# Side-chain replacements in a minibinder against a biofilm regulator

The target is the master regulator for biofilm formation from Alicyclobacillaceae, or possibly one domain of it.

Target sequence: MQSVVQQNPILDKAQQLANLLARSEEMQRFRQAEDKINRHADAQALLFIVRAKRNAYSQTSLRHGYEHPAAVKAKAEYDDVLERIAQIPLIDEFKEAQDEVNDIVQGVLQTIVNTLASDVPVEKTEEPGDGASGGCGSCGSAGGCGRH

Starting minibinder, 75 residues: SARRRFLRQQISLSRFWARLAREAGNEGFARQFRFLADNFREILESEDEEETEEAFRLTKFDFSMAIIEFFLSLQ

The site is almost entirely helical, and the binder covers it mainly with its third helix. One stretch of the target is nonpolar, with Leu11, Ala14, Ala18, Leu21, Met27, Phe30, Val101 and Val105. Another is rich in charges, including Arg51, Arg54, Lys75, Lys95 and Asp99. Binder helix 2 reaches target Ser58 and Tyr66, while helix 1 meets target Gln106.

All structures and binding verdicts here come from computation, with no experimental measurements behind them. Each mutant is built on the best design so far and compared with it, and every replacement is in the binder.

## p.Asp62Gln and p.Leu74Ser

Together, p.Asp62Gln and p.Leu74Ser are predicted to weaken binding relative to the start. Binder Asp62, on helix 3, forms a salt bridge with target Arg51, and Leu74, in the binder's tail, rests against target Leu11. Neither new residue holds a steady contact, and the binder shifts. A charge pair and a nonpolar contact disappear at once, so either could account for the loss.

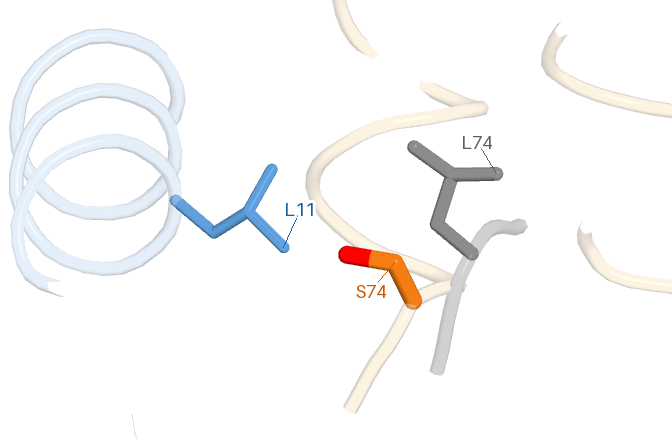
The p.Leu74Ser replacement beside target Leu11, with the old side chain in gray, the new one in orange and the target in blue. Dashes in these pictures mark polar contacts in a single prediction; only those that persist from model to model count as bonds in the text.

## p.Arg57Thr

On its own, p.Arg57Thr is disfavored by the calculation. Arg57 on binder helix 3 makes a salt bridge to target Asp99, hydrogen-bonds to target Gln98 and lies against target Lys95 despite their like charges. The mutant cannot be placed reliably, so its contacts are unknown. Threonine presumably lacks the reach and charge to serve this patch.

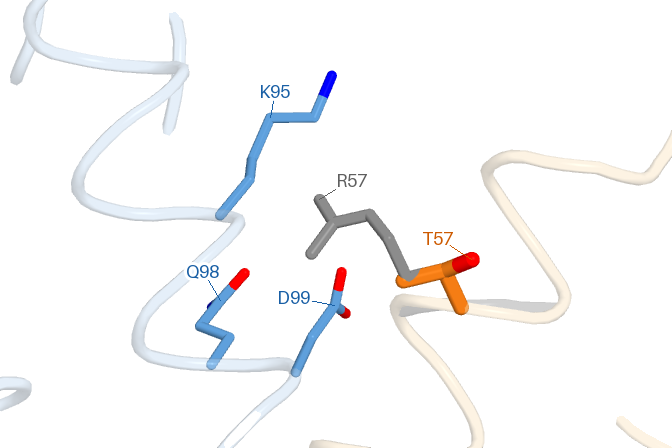
The p.Arg57Thr mutant overlaid on the earlier pose, with target Lys95, Gln98 and Asp99.

## p.Ala55Met and p.Phe71Leu

The mutant carrying p.Ala55Met and p.Phe71Leu is superior by the score and becomes the best design so far. Both positions lie on helix 3. Where alanine touches only target Arg54, methionine also reaches Tyr57. Leucine keeps phenylalanine's contacts with target Ala14 and Ala18, and adds a backbone hydrogen bond with Gln15.

The pose adjusts, bringing binder Ser64 to target Gln106 and binder Ile67 to target Leu109. A closer fit along the helix is plausible, though neither replacement can be credited alone.

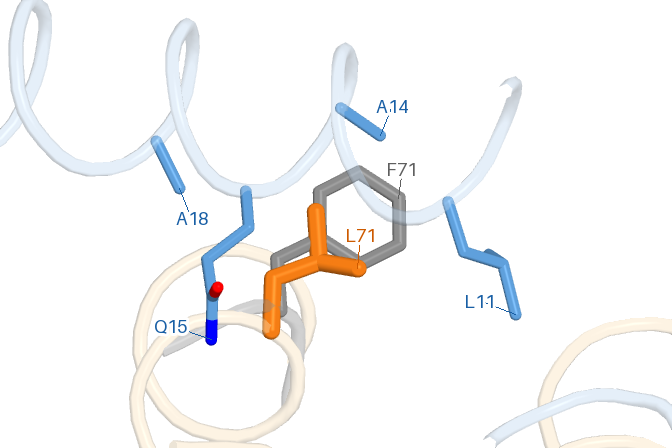
The p.Phe71Leu replacement among target Leu11, Ala14, Gln15 and Ala18.

## p.Gln10Tyr and p.Arg57Lys

Combining p.Gln10Tyr with p.Arg57Lys is predicted to weaken binding greatly. Gln10 on binder helix 1 only grazes target Gln106, whereas binder Arg57 is closely engaged with target Gln98 and Asp99. No dependable pose emerges for the mutant. Lysine keeps the charge but lacks arginine's broad hydrogen-bonding group, which may matter here, although the bulky tyrosine could also contribute.

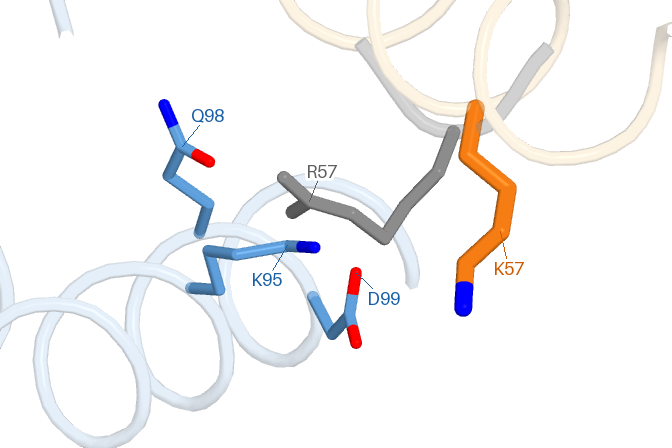
The p.Arg57Lys replacement with target Lys95, Gln98 and Asp99.

## p.Gln9Arg and p.Ser64Ala

With p.Gln9Arg and p.Ser64Ala, the score is essentially unchanged, and the pair is not kept. On helix 1, arginine turns a marginal contact with target Gln110 into packing and a hydrogen bond. On helix 3, alanine stays against target Val105 but gives up serine's hydrogen bonds to target Asn102 and Gln106. Gain and loss may cancel in the shifted pose, or both may be small.

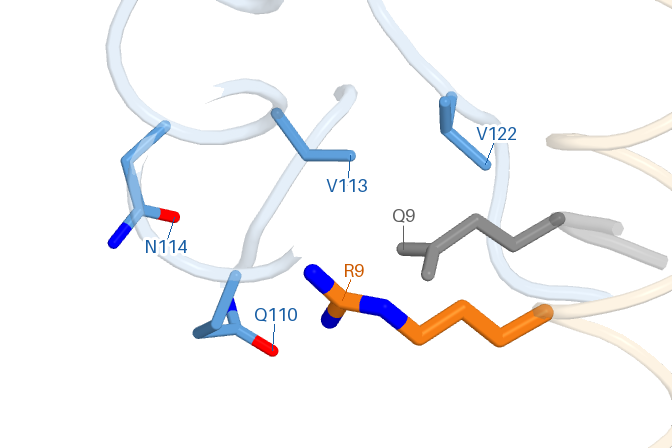
The p.Gln9Arg replacement near target Gln110, Val113, Asn114 and Val122.

## p.Glu42Asp and p.Asp62Ala

The calculation disfavors p.Glu42Asp paired with p.Asp62Ala. Glu42 on binder helix 2 contacts target Ser58, Ser61, Leu62 and Tyr66, and the shorter aspartate holds none of them steadily. Alanine at binder position 62 forfeits salt bridges to target Arg51 and Arg54, and the pose moves. As with p.Asp62Gln, losing this acid accompanies a setback, but another replacement again clouds the cause.

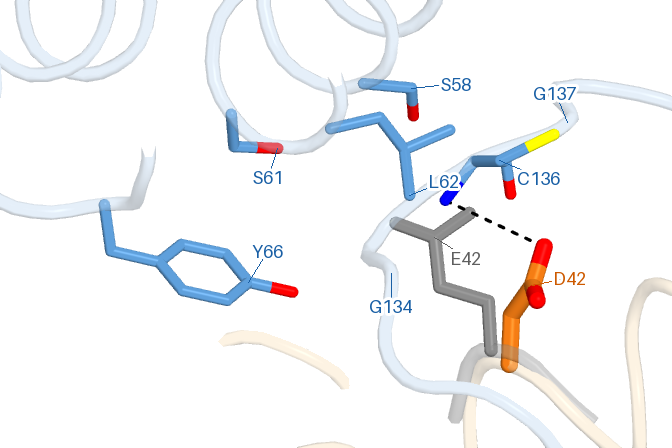
The p.Glu42Asp replacement with target residues including Ser58, Ser61, Leu62 and Tyr66.

## p.Arg8Lys and p.Glu54Met

The mutant with p.Arg8Lys and p.Glu54Met is inferior by the score. Position 8 on helix 1 has no lasting target contact with either residue. On helix 3, methionine preserves glutamate's packing against target Leu82 but loses the salt bridge to target Lys95. Binder Arg57 also stops packing against target Asp99, so disruption of this charged patch is the likelier explanation.

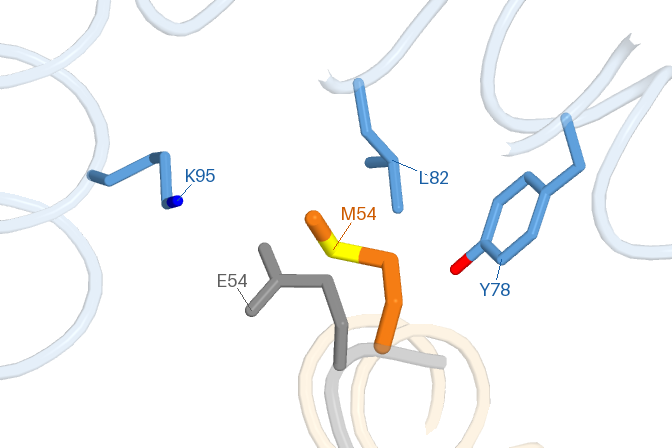
The p.Glu54Met replacement beside target Tyr78, Leu82 and Lys95.

## p.Met55Glu and p.Arg57Ser

Introducing p.Met55Glu and p.Arg57Ser is strongly disfavored by the calculation. The pair removes the methionine lying against target Arg54 and Tyr57, along with the arginine that engages target Gln98 and Asp99. Glutamate might seem a natural partner for target Arg54, but the pose is too uncertain to show any such pairing. The result fits a need for binder Arg57 without separating the two effects.

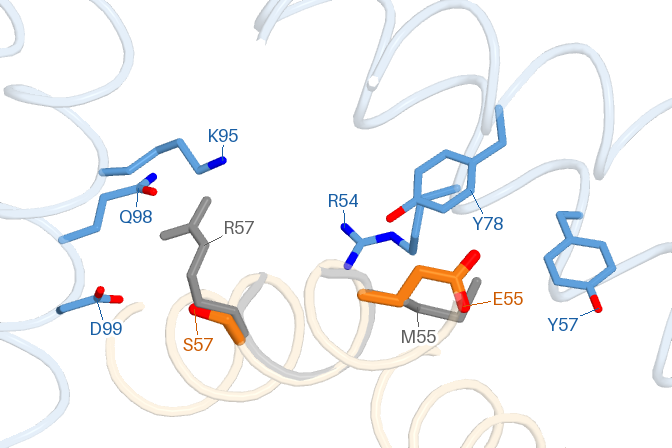
The p.Met55Glu and p.Arg57Ser mutant overlaid on the earlier pose, with target Arg54, Tyr57, Tyr78, Lys95, Gln98 and Asp99.

## p.Glu23Asp

Predicted binding stays about level with p.Glu23Asp, which is not carried forward. Glu23 on binder helix 1 merely brushes target Gln2 and Val4, and aspartate makes no stable contact. Shortening such a peripheral side chain while keeping its charge seems to cost little.

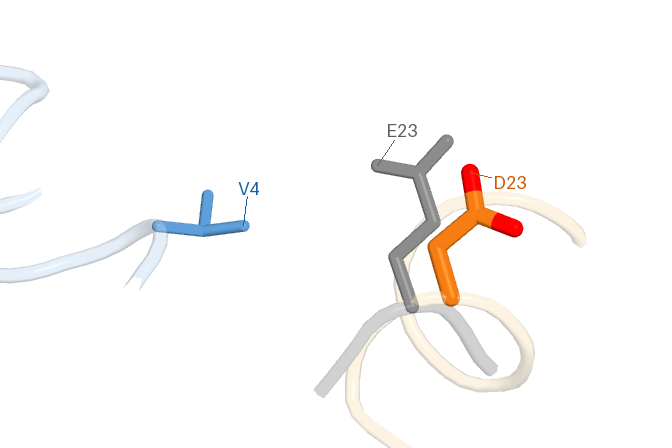
The p.Glu23Asp replacement near target Val4.

## p.Glu54Phe and p.Ser64Ala

The pairing of p.Glu54Phe and p.Ser64Ala is predicted to weaken binding. Phenylalanine spreads across target Val50, Leu82, Ile85 and Lys95, but cannot form glutamate's salt bridge. Alanine again drops serine's hydrogen bonds. As the pose shifts, binder Glu51 trades its salt bridge with target Lys75 for contacts with target Tyr78.

Since p.Ser64Ala is tolerated alongside p.Gln9Arg, suspicion leans toward position 54, where extra packing may not repay the lost charge.

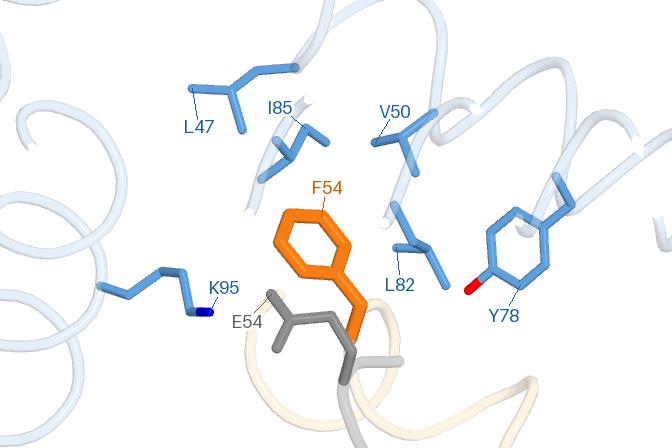
The p.Glu54Phe replacement among target Leu47, Val50, Tyr78, Leu82, Ile85 and Lys95.

## p.Arg41Phe and p.Glu54Met

By the score, p.Arg41Phe plus p.Glu54Met is inferior to the best design so far. On helix 2, phenylalanine finds target Leu62, where arginine has no steady partner. Methionine repeats its earlier pattern: the bridge to target Lys95 goes, as does the packing of binder Arg57 against target Asp99. Three setbacks with different companion replacements suggest that binder Glu54 matters.

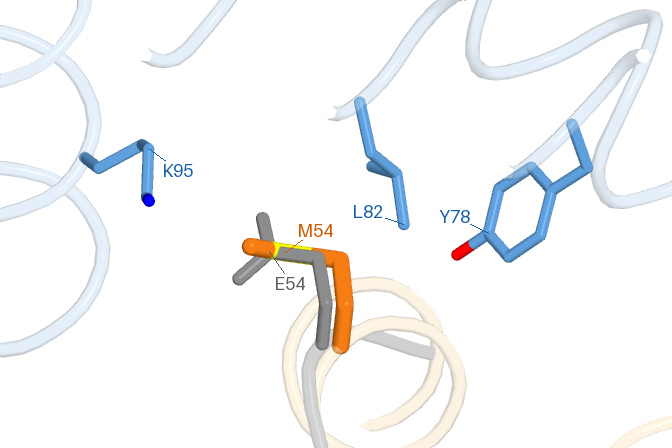
The p.Glu54Met replacement in this mutant, with target Tyr78, Leu82 and Lys95.

## p.Trp17Phe

The single replacement p.Trp17Phe is favored by the calculation and is kept. Neither ring at this helix 1 position steadily touches the target, so direct contacts do not explain the gain. Elsewhere, binder Phe6 and Gln10 engage target Gln106 as binder Ser64 releases it, and binder Glu42 gains a hydrogen bond to target Tyr66. The smaller ring may let the helices settle differently.

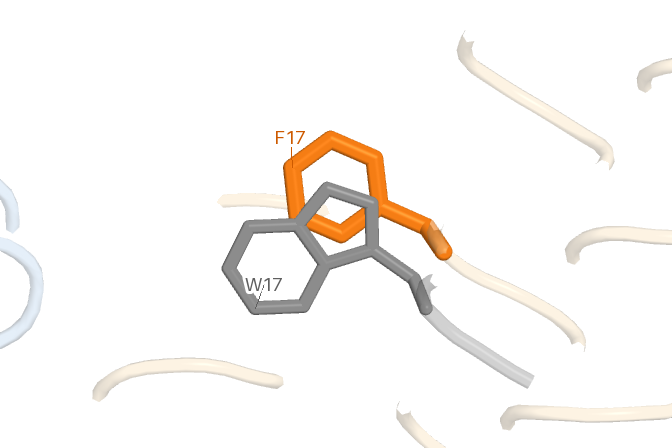
The p.Trp17Phe replacement, with no target residue near enough to draw.

## p.Glu51His and p.Ile68Arg

A mutant bearing p.Glu51His and p.Ile68Arg, both on helix 3, is far inferior by the score. Histidine escapes glutamate's like-charge neighbor, target Asp79, but loses the salt bridge to target Lys75. Isoleucine sits against target Leu21 and Val105, whereas arginine lies against Leu21 and Met27, close to the target's positive Arg31.

The pose shifts and helix 2 loses contacts. Placing a charge on a nonpolar surface beside a like charge is probably costly, though histidine may share the blame.

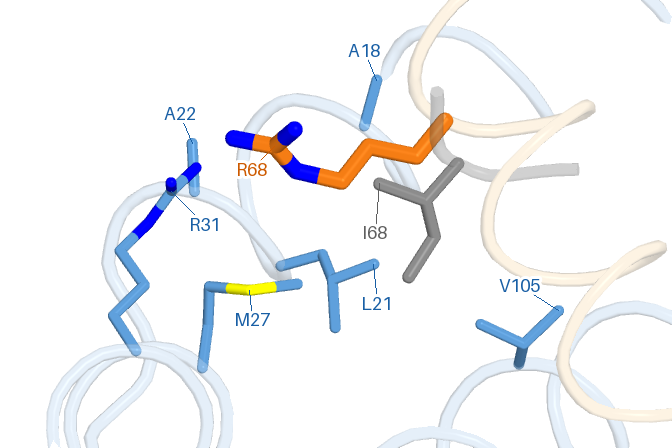
The p.Ile68Arg replacement among target Ala18, Leu21, Ala22, Met27, Arg31 and Val105.

## p.Arg15Met and p.Phe35Leu

Taken together, p.Arg15Met and p.Phe35Leu are predicted to strengthen binding, and both join the best design so far. Position 15 on helix 1 has no steady target contact before or after. On helix 2, phenylalanine touches target Asn55 and Gln59, while leucine in this model touches only Asn55. The contacts offer no clear reason for the improvement.

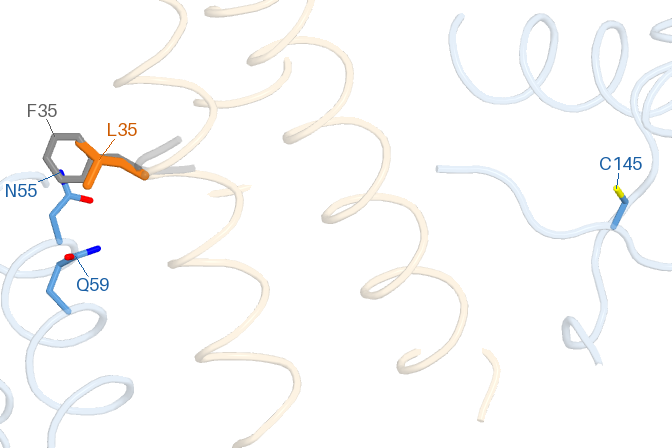
The p.Phe35Leu replacement with target Asn55, Gln59 and Cys145.

## p.Glu42Val

The calculation favors p.Glu42Val, so it is carried forward. Glutamate hydrogen-bonds to target Tyr57, Ser61 and Tyr66. Valine gives up those bonds, keeps the packing against target Tyr57, Ser58 and Tyr66, and adds Leu62. Binder Glu45 now hydrogen-bonds to target Tyr66, and binder Met55 regains contact with target Tyr57.

A patch lined with tyrosines and leucine plausibly prefers a compact nonpolar group to an acid that must shed water. That also fits the earlier aspartate, which is short but still charged.

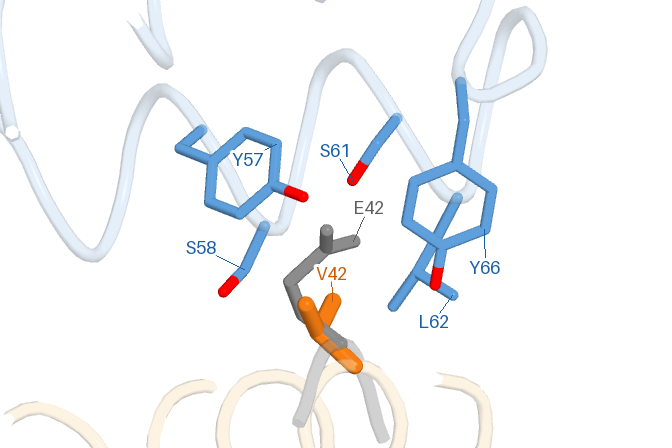
The p.Glu42Val replacement among target Tyr57, Ser58, Ser61, Leu62 and Tyr66.

## p.Gln9Thr and p.Met55Lys

With p.Gln9Thr and p.Met55Lys, binding is predicted to weaken sharply. Threonine loses glutamine's hydrogen bond to target Gln110 and only skims target Glu123. Lysine retains packing against target Arg54 and Tyr78 and hydrogen-bonds to Ser58, but both it and binder Val42 lose target Tyr57. Binder Thr59 also loses its hydrogen bond to target Arg54.

Both charges tried at position 55 accompany large losses, suggesting a preference for a nonpolar side chain, though neither is tested alone.

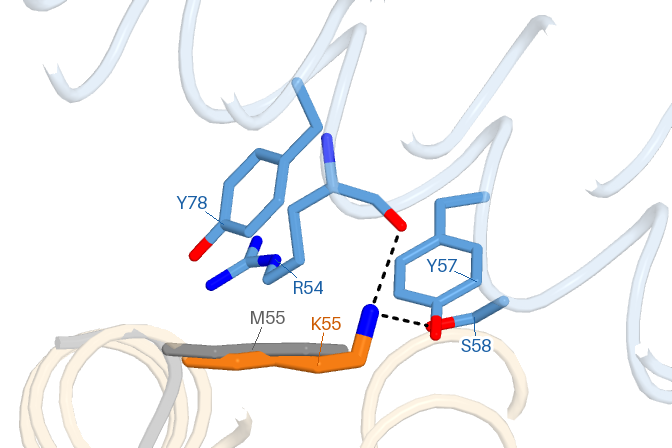
The p.Met55Lys replacement with target Arg54, Tyr57, Ser58 and Tyr78.

## p.Leu35Asp

The calculation is roughly indifferent to p.Leu35Asp, and leucine stays. In the best design so far, leucine touches target Asn55 and Gln59, while aspartate keeps only Asn55. These polar neighbors apparently tolerate quite different chemistry.

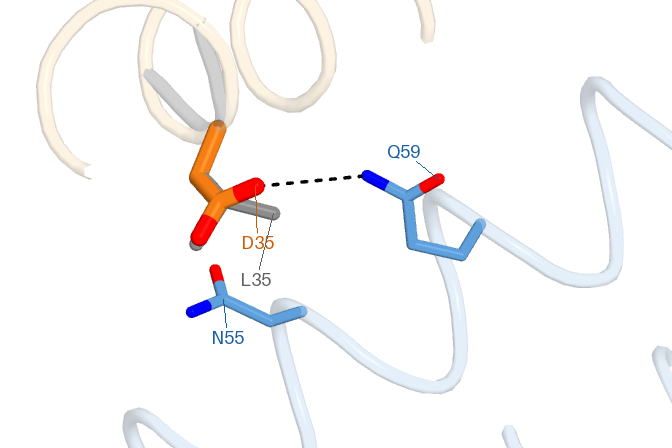
The p.Leu35Asp replacement beside target Asn55 and Gln59.

## p.Leu20Tyr

The p.Leu20Tyr mutant is about equal by the score and is not adopted. Leu20 on binder helix 1 rests against target Leu11, which tyrosine scarcely reaches, and binder Leu74 loses contact with target Val5. These contacts at the edge of the site seem to contribute little.

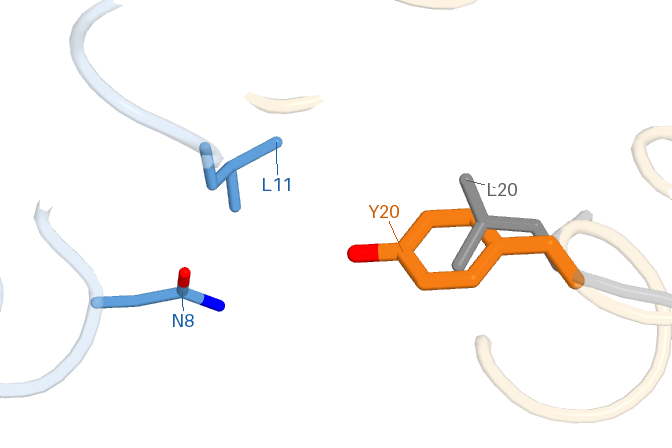
The p.Leu20Tyr replacement near target Asn8 and Leu11.

## The best design and what this target wants

The best design overall is the one obtained with p.Glu42Val, which also carries p.Arg15Met, p.Trp17Phe, p.Phe35Leu, p.Ala55Met and p.Phe71Leu. It is far superior to the start by the score, and its interface is predicted with confidence.

Final sequence: SARRRFLRQQISLSMFFARLAREAGNEGFARQFRLLADNFRVILESEDEEETEEMFRLTKFDFSMAIIEFLLSLQ

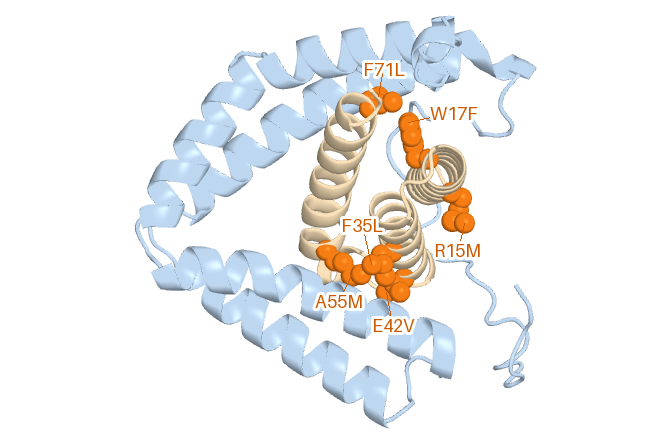
The whole final complex, with the target in pale blue, the binder in pale orange and side chains that differ from the start as orange spheres.

The predictions favor a third helix that matches the target's chemistry along its length. In the charged stretch, that means binder Arg57 against target Gln98 and Asp99, binder Glu54 against target Lys95, and binder Asp62 against target Arg51 and Arg54. Of these, only Arg57 is tested alone, so the case for the acids rests on paired replacements.

In the nonpolar stretch, binder Phe61, Met65, Ile67, Ile68, Leu71 and Leu72 supply the modelled packing, although most are never varied. Around target Tyr57, the calculation prefers nonpolar side chains, with a compact valine at binder position 42 and, less certainly, methionine at 55. It also prefers phenylalanine to tryptophan at binder position 17, away from direct contact. Binder positions 20, 23 and 35 tolerate the alternatives tried.

The predictions argue against replacing binder Arg57, trading the acids at 54 and 62 for neutral residues, or placing a charge at 55 or 68. An added contact or hydrogen bond is no guarantee of stronger predicted binding: the favored designs keep the charge pairs and cover the nonpolar patches with nonpolar side chains.